# Swaps in a minibinder against a Pseudomonas cell wall hydrolase

The target was a cell wall hydrolase from Pseudomonas, possibly a single domain of it.

Target sequence: MSDREVDVLARTLWGEARGEGFAGMVAVGFTIKNRAARPGWWGKDIISVCQHPWQYSCWNVKDPNHQYLSGARPIPSAEYVKAREAALVVIAGRQADPTGGATHYYSTSLKTPPAWSVKAKQTVQIGRHRFFRDVP

Starting binder: MTLEELEKKLIKIYKEGKKKGKSTKEIVDGIFEELVNYQLENDMDVESALELVVRIGKKLGLKKYKKAKKAFAYYLKNPKDNAGESVVYEIV

The predicted pose of the binder on its target:
Amino acid sequence: MSDREVDVLARTLWGEARGEGFAGMVAVGFTIKNRAARPGWWGKDIISVCQHPWQYSCWNVKDPNHQYLSGARPIPSAEYVKAREAALVVIAGRQADPTGGATHYYSTSLKTPPAWSVKAKQTVQIGRHRFFRDVP
Amino acid sequence: MTLEELEKKLIKIYKEGKKKGKSTKEIVDGIFEELVNYQLENDMDVESALELVVRIGKKLGLKKYKKAKKAFAYYLKNPKDNAGESVVYEIV
């Protein structure tokens, strides 16, 4: 169970944030951990949050990355090792949460703030993501 | 439960929540919970679920409809940034 949790998170971070580097993957991972700590419609644990139909499109059958997340094709080993290292940092809590307790983020390329962010508290920007807590 | 029954239930959650003075969060959480449960039980994809939310917005008012359509169009191009979540927020 613990090993599966690390694996699912690692695959999610690879699919969602591999282009944001190690720090970006760690940050996204902490948003998942923060959601798991506050169970709700988005899931009750790391696995259910990662595979929630509304969050990470990389788990959707139509997404080009699905073949890698499902295991039909292996994620390139060096990339998987890096994503797994980020997942372990998050699960083991070996770094302080760099997101300020965030549960949401959106890309800095988005010109119009998403509706969910309007009354939320922006905590930090890491790379190309703006992170938010207290989403109403 | 049928799709028509789900639609009516979601509208009821919204209307009763507003009447009872429930917070935006309480109403949104209720809508998400029902919608997600239906999706899991019926193998409904997110696009179909969001189309339903847009139709509910249309029944609730033109302003809500236009905002939900815009958010849905964005989701179709960019299913990131919690974009699907925004469609529900636009009708609440």

All structures and binding outcomes here were computed, and none was checked by experiment.

## Helix 4 and the Trp54 region

The first mutant, F72L, left predicted binding essentially unchanged, so the starting design remained the incumbent. Neither phenylalanine nor leucine at this site in binder helix 4 made steady contact with the target, which probably explained the tolerance.

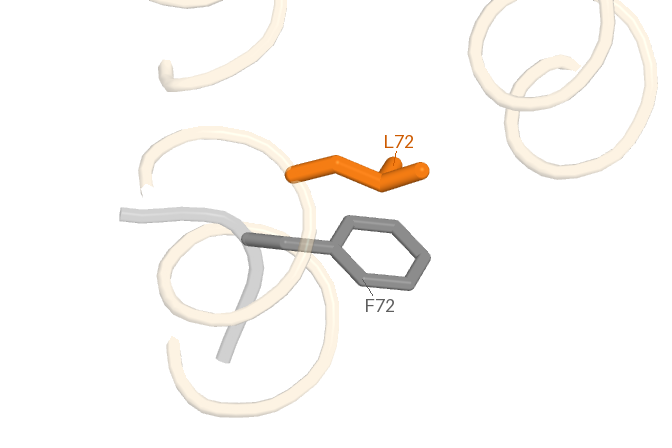
F72L, with the old side chain gray and the new one orange; target residues, blue in the close-ups, were too distant to be drawn here. The close-ups each come from a single predicted structure, whose polar contacts are dashed; only those that persist from model to model count as bonds in the text.

With Q39I and N82L together, predicted affinity fell sharply. In the incumbent, Gln39 on helix 2 hydrogen-bonded to and lay against target Trp54, while loop residue Asn82 bonded to target Gln55 and touched His104 and Trp116. The mutant could not be placed reliably. Both swaps removed hydrogen-bonding amides, a plausible cause, but their effects could not be separated.

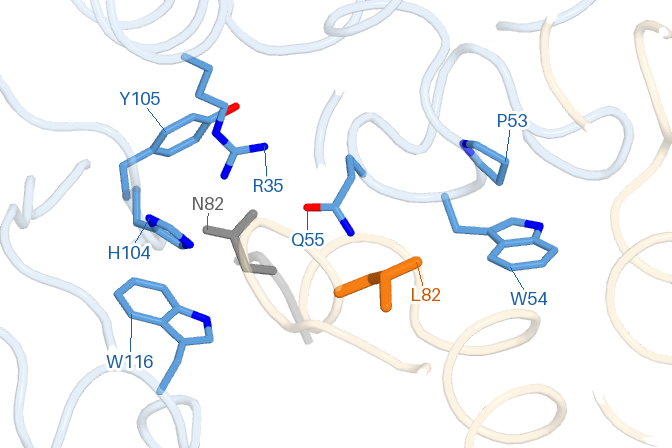
N82L among target Arg35, Trp54, Gln55, His104 and Trp116.

## Helix 5 and the Pro114 region

E90R was predicted to weaken binding. Glu90 on binder helix 5 had rested against target Ala115, and the arginine mutant had no dependable binding mode. The charge reversal may have mattered, though that contact did not explain why.

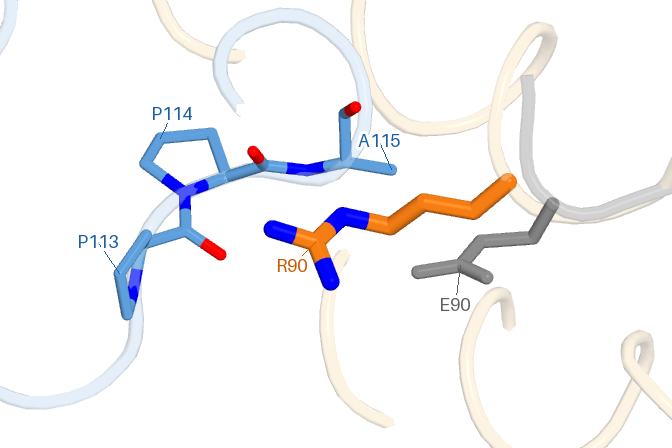
E90R laid onto the incumbent's pose, beside target Pro113, Pro114 and Ala115.

Predicted affinity rose with A83L, and this mutant became the incumbent. Ala83 on binder helix 5 had made no lasting contact, whereas leucine reached target Leu110 and Pro114. Covering that nonpolar patch probably helped, even though binder Glu85 lost its hydrogen bond to target Gln55.

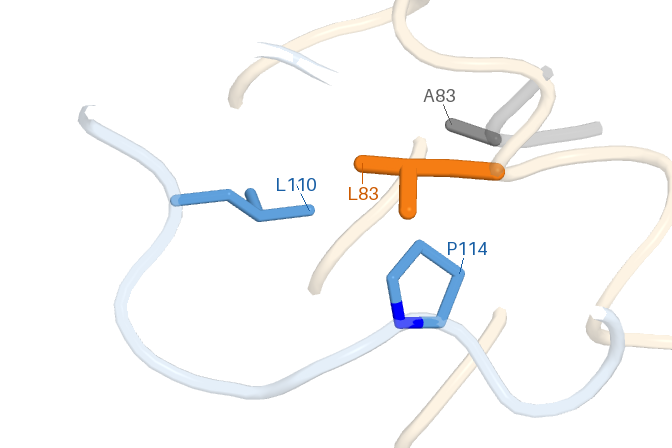
A83L with target Leu110 and Pro114.

## Around target Trp41 and Trp54

V46I, added to A83L, made predicted binding stronger and was kept. Val46 on binder helix 3 had touched target Pro53 and Trp54, while isoleucine touched only Trp54. Elsewhere, binder Tyr89 gained contact with target Ala115, and binder Asn82 lost its bond to target Gln55. The larger side chain may have fitted the indole ring better, but the contacts alone did not show this.

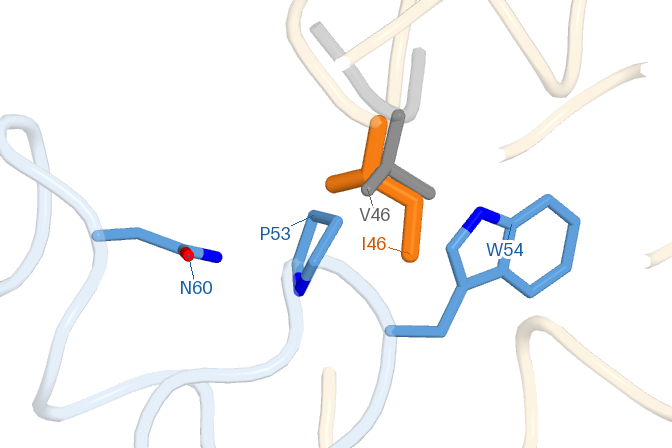
V46I near target Pro53, Trp54 and Asn60.

Predicted affinity held about level with F32L, and the incumbent stayed. Leucine on binder helix 2 met target Trp41 and Trp54 as phenylalanine had, suggesting that an aromatic ring was unnecessary there. Binder Asn82 gained hydrogen bonds to target Arg35 and Gln55, while binder Glu85 lost its salt bridge to Arg35.

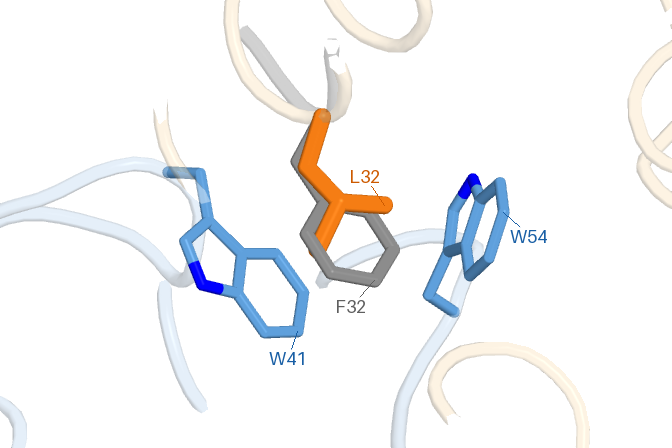
F32L with target Trp41 and Trp54.

Pairing F32L with G84S was predicted to strengthen binding, and both swaps joined the incumbent. Gly84 on binder helix 5 had only grazed target Trp54; serine lay against it and hydrogen-bonded to its backbone. Binder Asn82 also gained bonds to target Arg35 and the Tyr105 backbone. Since F32L alone had been neutral, the gain probably came from the small polar serine, at least alongside Leu32.

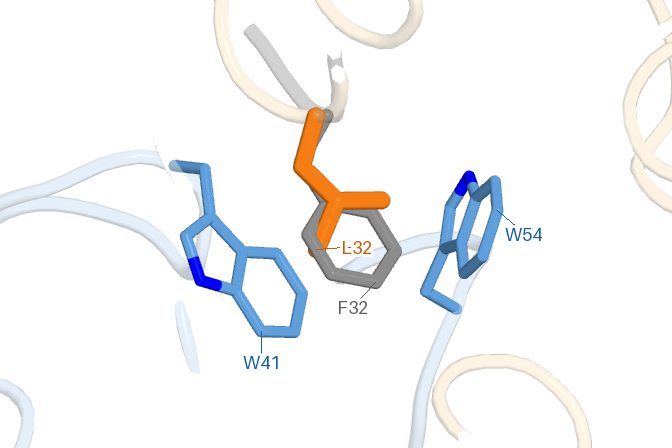
F32L in the double mutant, beside target Trp41 and Trp54.

## The binder loop and the surrounding helices

Predicted binding was far weaker for P79H with S86V. Binder loop residue Pro79 had sat against target Ser57 and bonded to it through its own backbone, while Ser86 on helix 5 had bonded to the backbone of target Ala115. No trustworthy complex emerged. Losing either proline's rigidity or serine's hydroxyl could have been responsible.

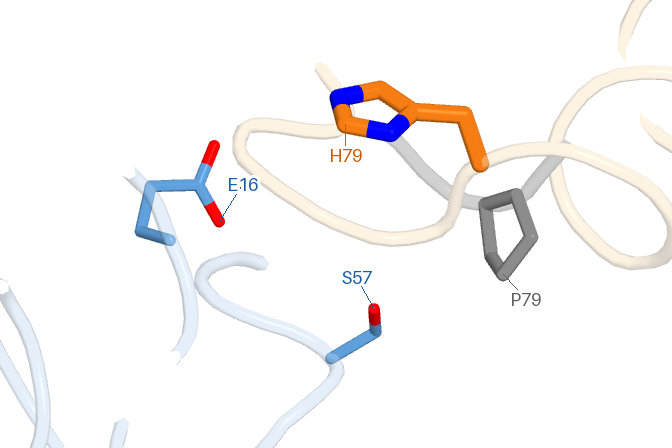
P79H laid onto the incumbent's pose, near target Glu16 and Ser57.

The reversion I46V lowered predicted affinity. Valine still touched target Trp54, but binder Pro79 lost target Ser57, and the backbone of binder Asp81 lost its bond to target Trp116. Isoleucine had now outperformed valine in two backgrounds, perhaps because its extra bulk seated the binder better.

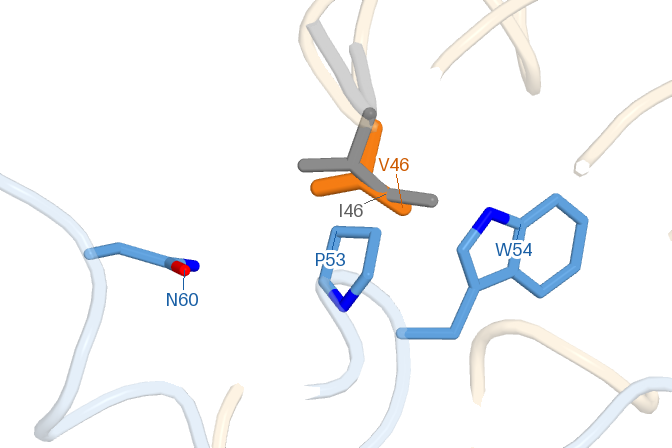
I46V beside target Pro53, Trp54 and Asn60.

With K25T, predicted binding was weaker. Lys25 on binder helix 2 had leaned on target Pro136; threonine kept that contact and added a hydrogen bond to its backbone. However, the binder loop lost its backbone bonds to target Ser57 and Trp116. The local gain apparently did not offset the distant losses.

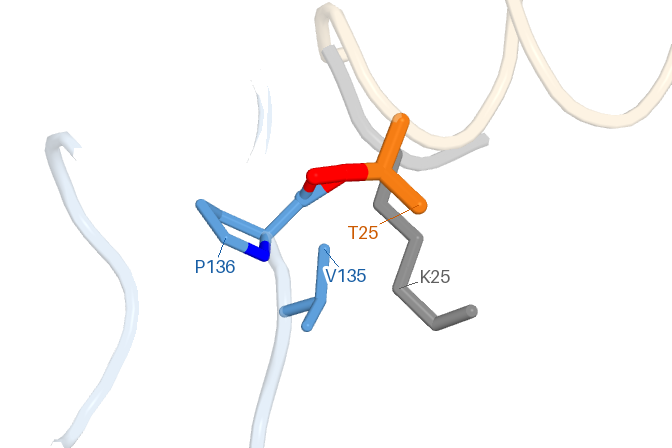
K25T with target Val135 and Pro136.

Q39V was predicted to weaken binding greatly. Valine could not supply the hydrogen bond from binder Gln39 to target Trp54, and the mutant's placement became uncertain. This single swap suggested that the position needed glutamine's reach and polar tip, consistent with the earlier mutant containing Q39I.

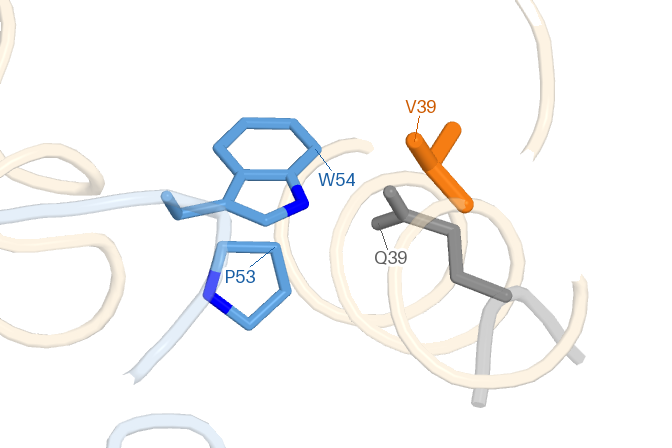
Q39V laid onto the incumbent's pose, next to target Pro53 and Trp54.

Predicted affinity fell steeply when I46V was combined with Y74E. Binder residue 46 still met target Trp54, and residue 74 on helix 4 had no steady target contact before or after. Elsewhere, binder Asp29 lost its hold on target Trp41. I46V alone had cost less, so Y74E probably added to the damage, by a route the contacts left unclear.

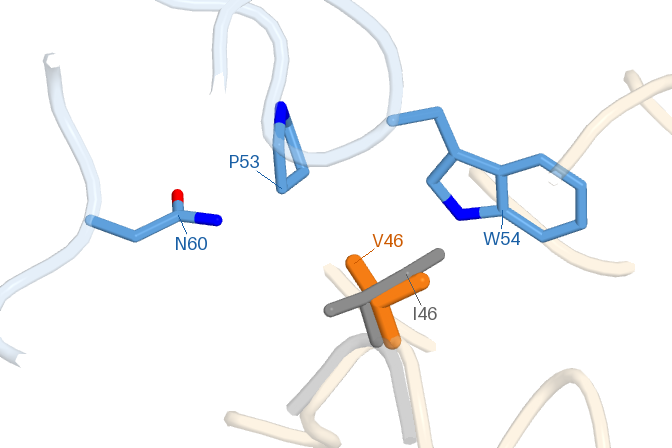
I46V in the double mutant, near target Pro53, Trp54 and Asn60.

The loop swap K80L made predicted binding much weaker. Binder Lys80 had only brushed target Ser57, and leucine merely skimmed Ser57 and Glu16. Its binder neighbours lost contacts, Pro79 with target Ser57 and Asp81 with target Tyr106, so a hydrophobic residue here may have shifted the loop.

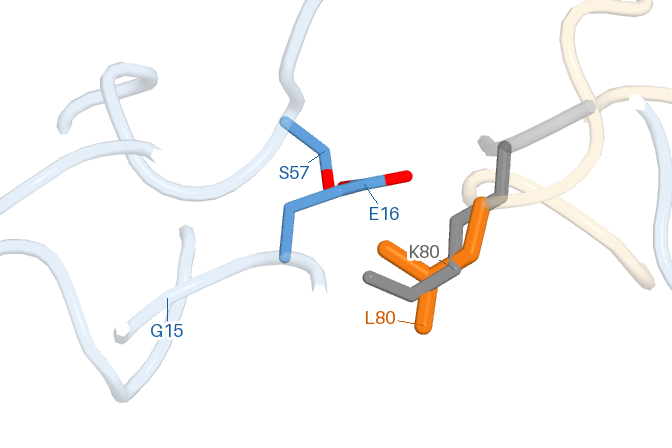
K80L with target Gly15, Glu16 and Ser57.

## Helix 2 and its partners

The mutant carrying E33P and L83G showed a large fall in predicted affinity. Binder Glu33 had touched target Trp41, and binder Leu83 had touched target Pro114; the mutant found no convincing position. Proline can break a helix, and glycine both loosens one and removes side-chain packing, so either swap could have contributed.

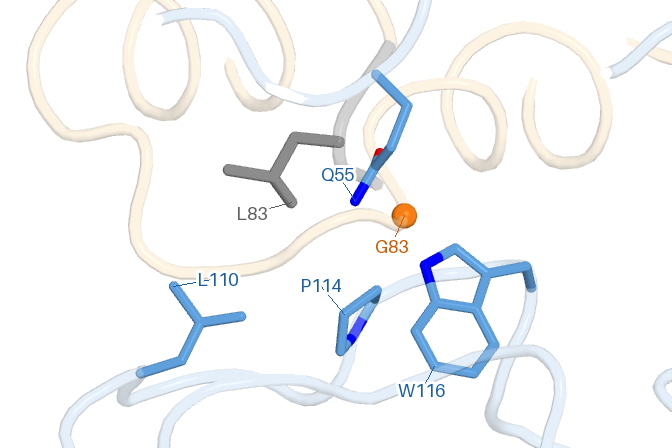
L83G laid onto the incumbent's pose, among target Gln55, Leu110, Pro114 and Trp116.

For D29R, predicted binding was far weaker. Asp29 on binder helix 2 had both touched and hydrogen-bonded to target Trp41, whereas arginine only touched it. A carboxylate can accept a bond from the indole NH and an arginine side chain cannot, which likely contributed. Binder Val36 also lost contact with target Trp54.

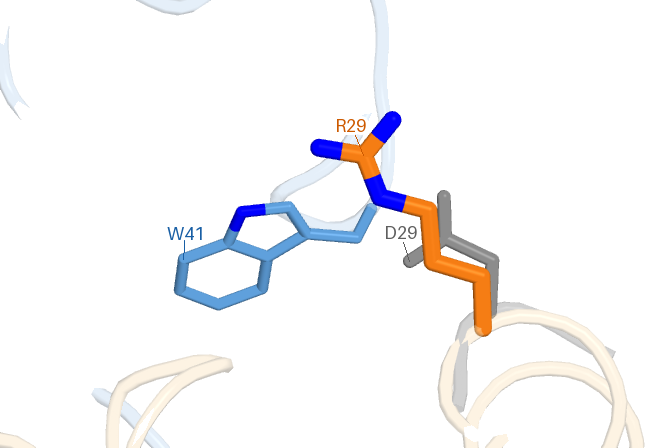
D29R beside target Trp41, with the incumbent laid onto the mutant's pose.

Together, Q39Y and L50M were predicted to weaken binding severely. Binder Gln39 and Leu50, the latter on helix 3, had both lain against target Trp54, and the mutant could not be positioned with confidence. Losing glutamine's amide fitted the other results at position 39, though L50M was never tested alone.

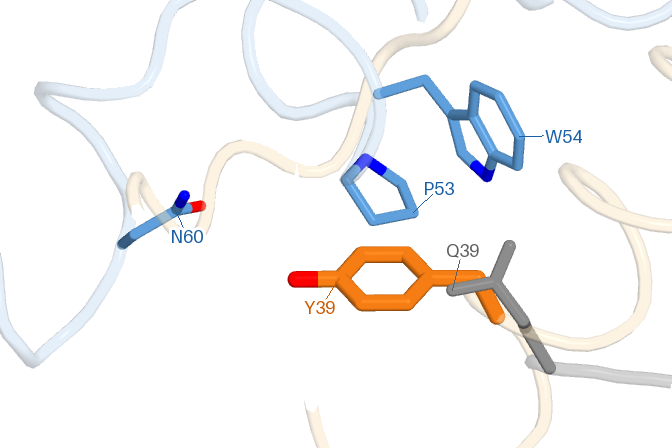
Q39Y laid onto the incumbent's pose, near target Pro53, Trp54 and Asn60.

## The whole interface

The best design carried F32L, V46I, A83L and G84S. Its interface was modelled with confidence, and its predicted binding was far stronger than the starting binder's.

Best binder: MTLEELEKKLIKIYKEGKKKGKSTKEIVDGILEELVNYQLENDMDIESALELVVRIGKKLGLKKYKKAKKAFAYYLKNPKDNLSESVVYEIV

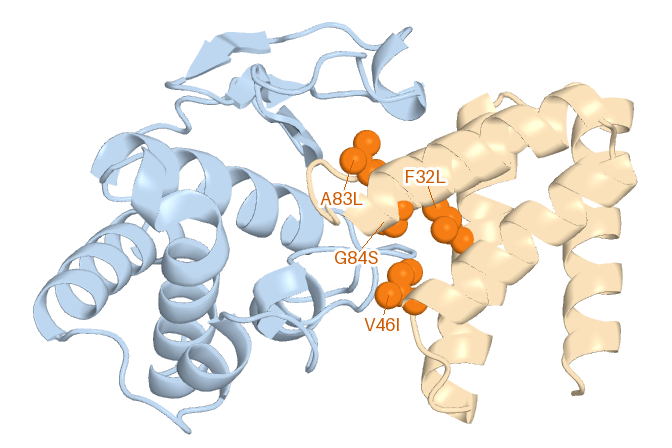
The whole complex, with the target pale blue, the binder pale orange and the side chains that differ from the start as orange spheres.

The predictions favored a hydrophobic cradle for target Trp54, built from binder Leu32, Leu35, Val36, Ile46, Leu50 and Val88. Isoleucine beat valine at 46, while leucine and phenylalanine served about equally at 32. Leucine at binder position 83 extended the nonpolar contact to target Pro114.

They also favored polar partners for the target's tryptophans: binder Gln39 for Trp54, Ser84 for its backbone, and Asp29 for Trp41. The binder loop formed another anchor, with Pro79 at target Ser57, and Asp81 and Asn82 along the target's His104 to Ser107 strand and Trp116.

The predictions argued against replacing binder Gln39, placing arginine at 29 or 90, or introducing Thr25, Leu80 and probably Glu74. Paired swaps that stripped polar anchors or put proline and glycine into helices also fared poorly. Several mutants with weaker predicted binding kept their local contacts but lost some at the loop, so the favored designs held both the tryptophan cradle and the loop in place.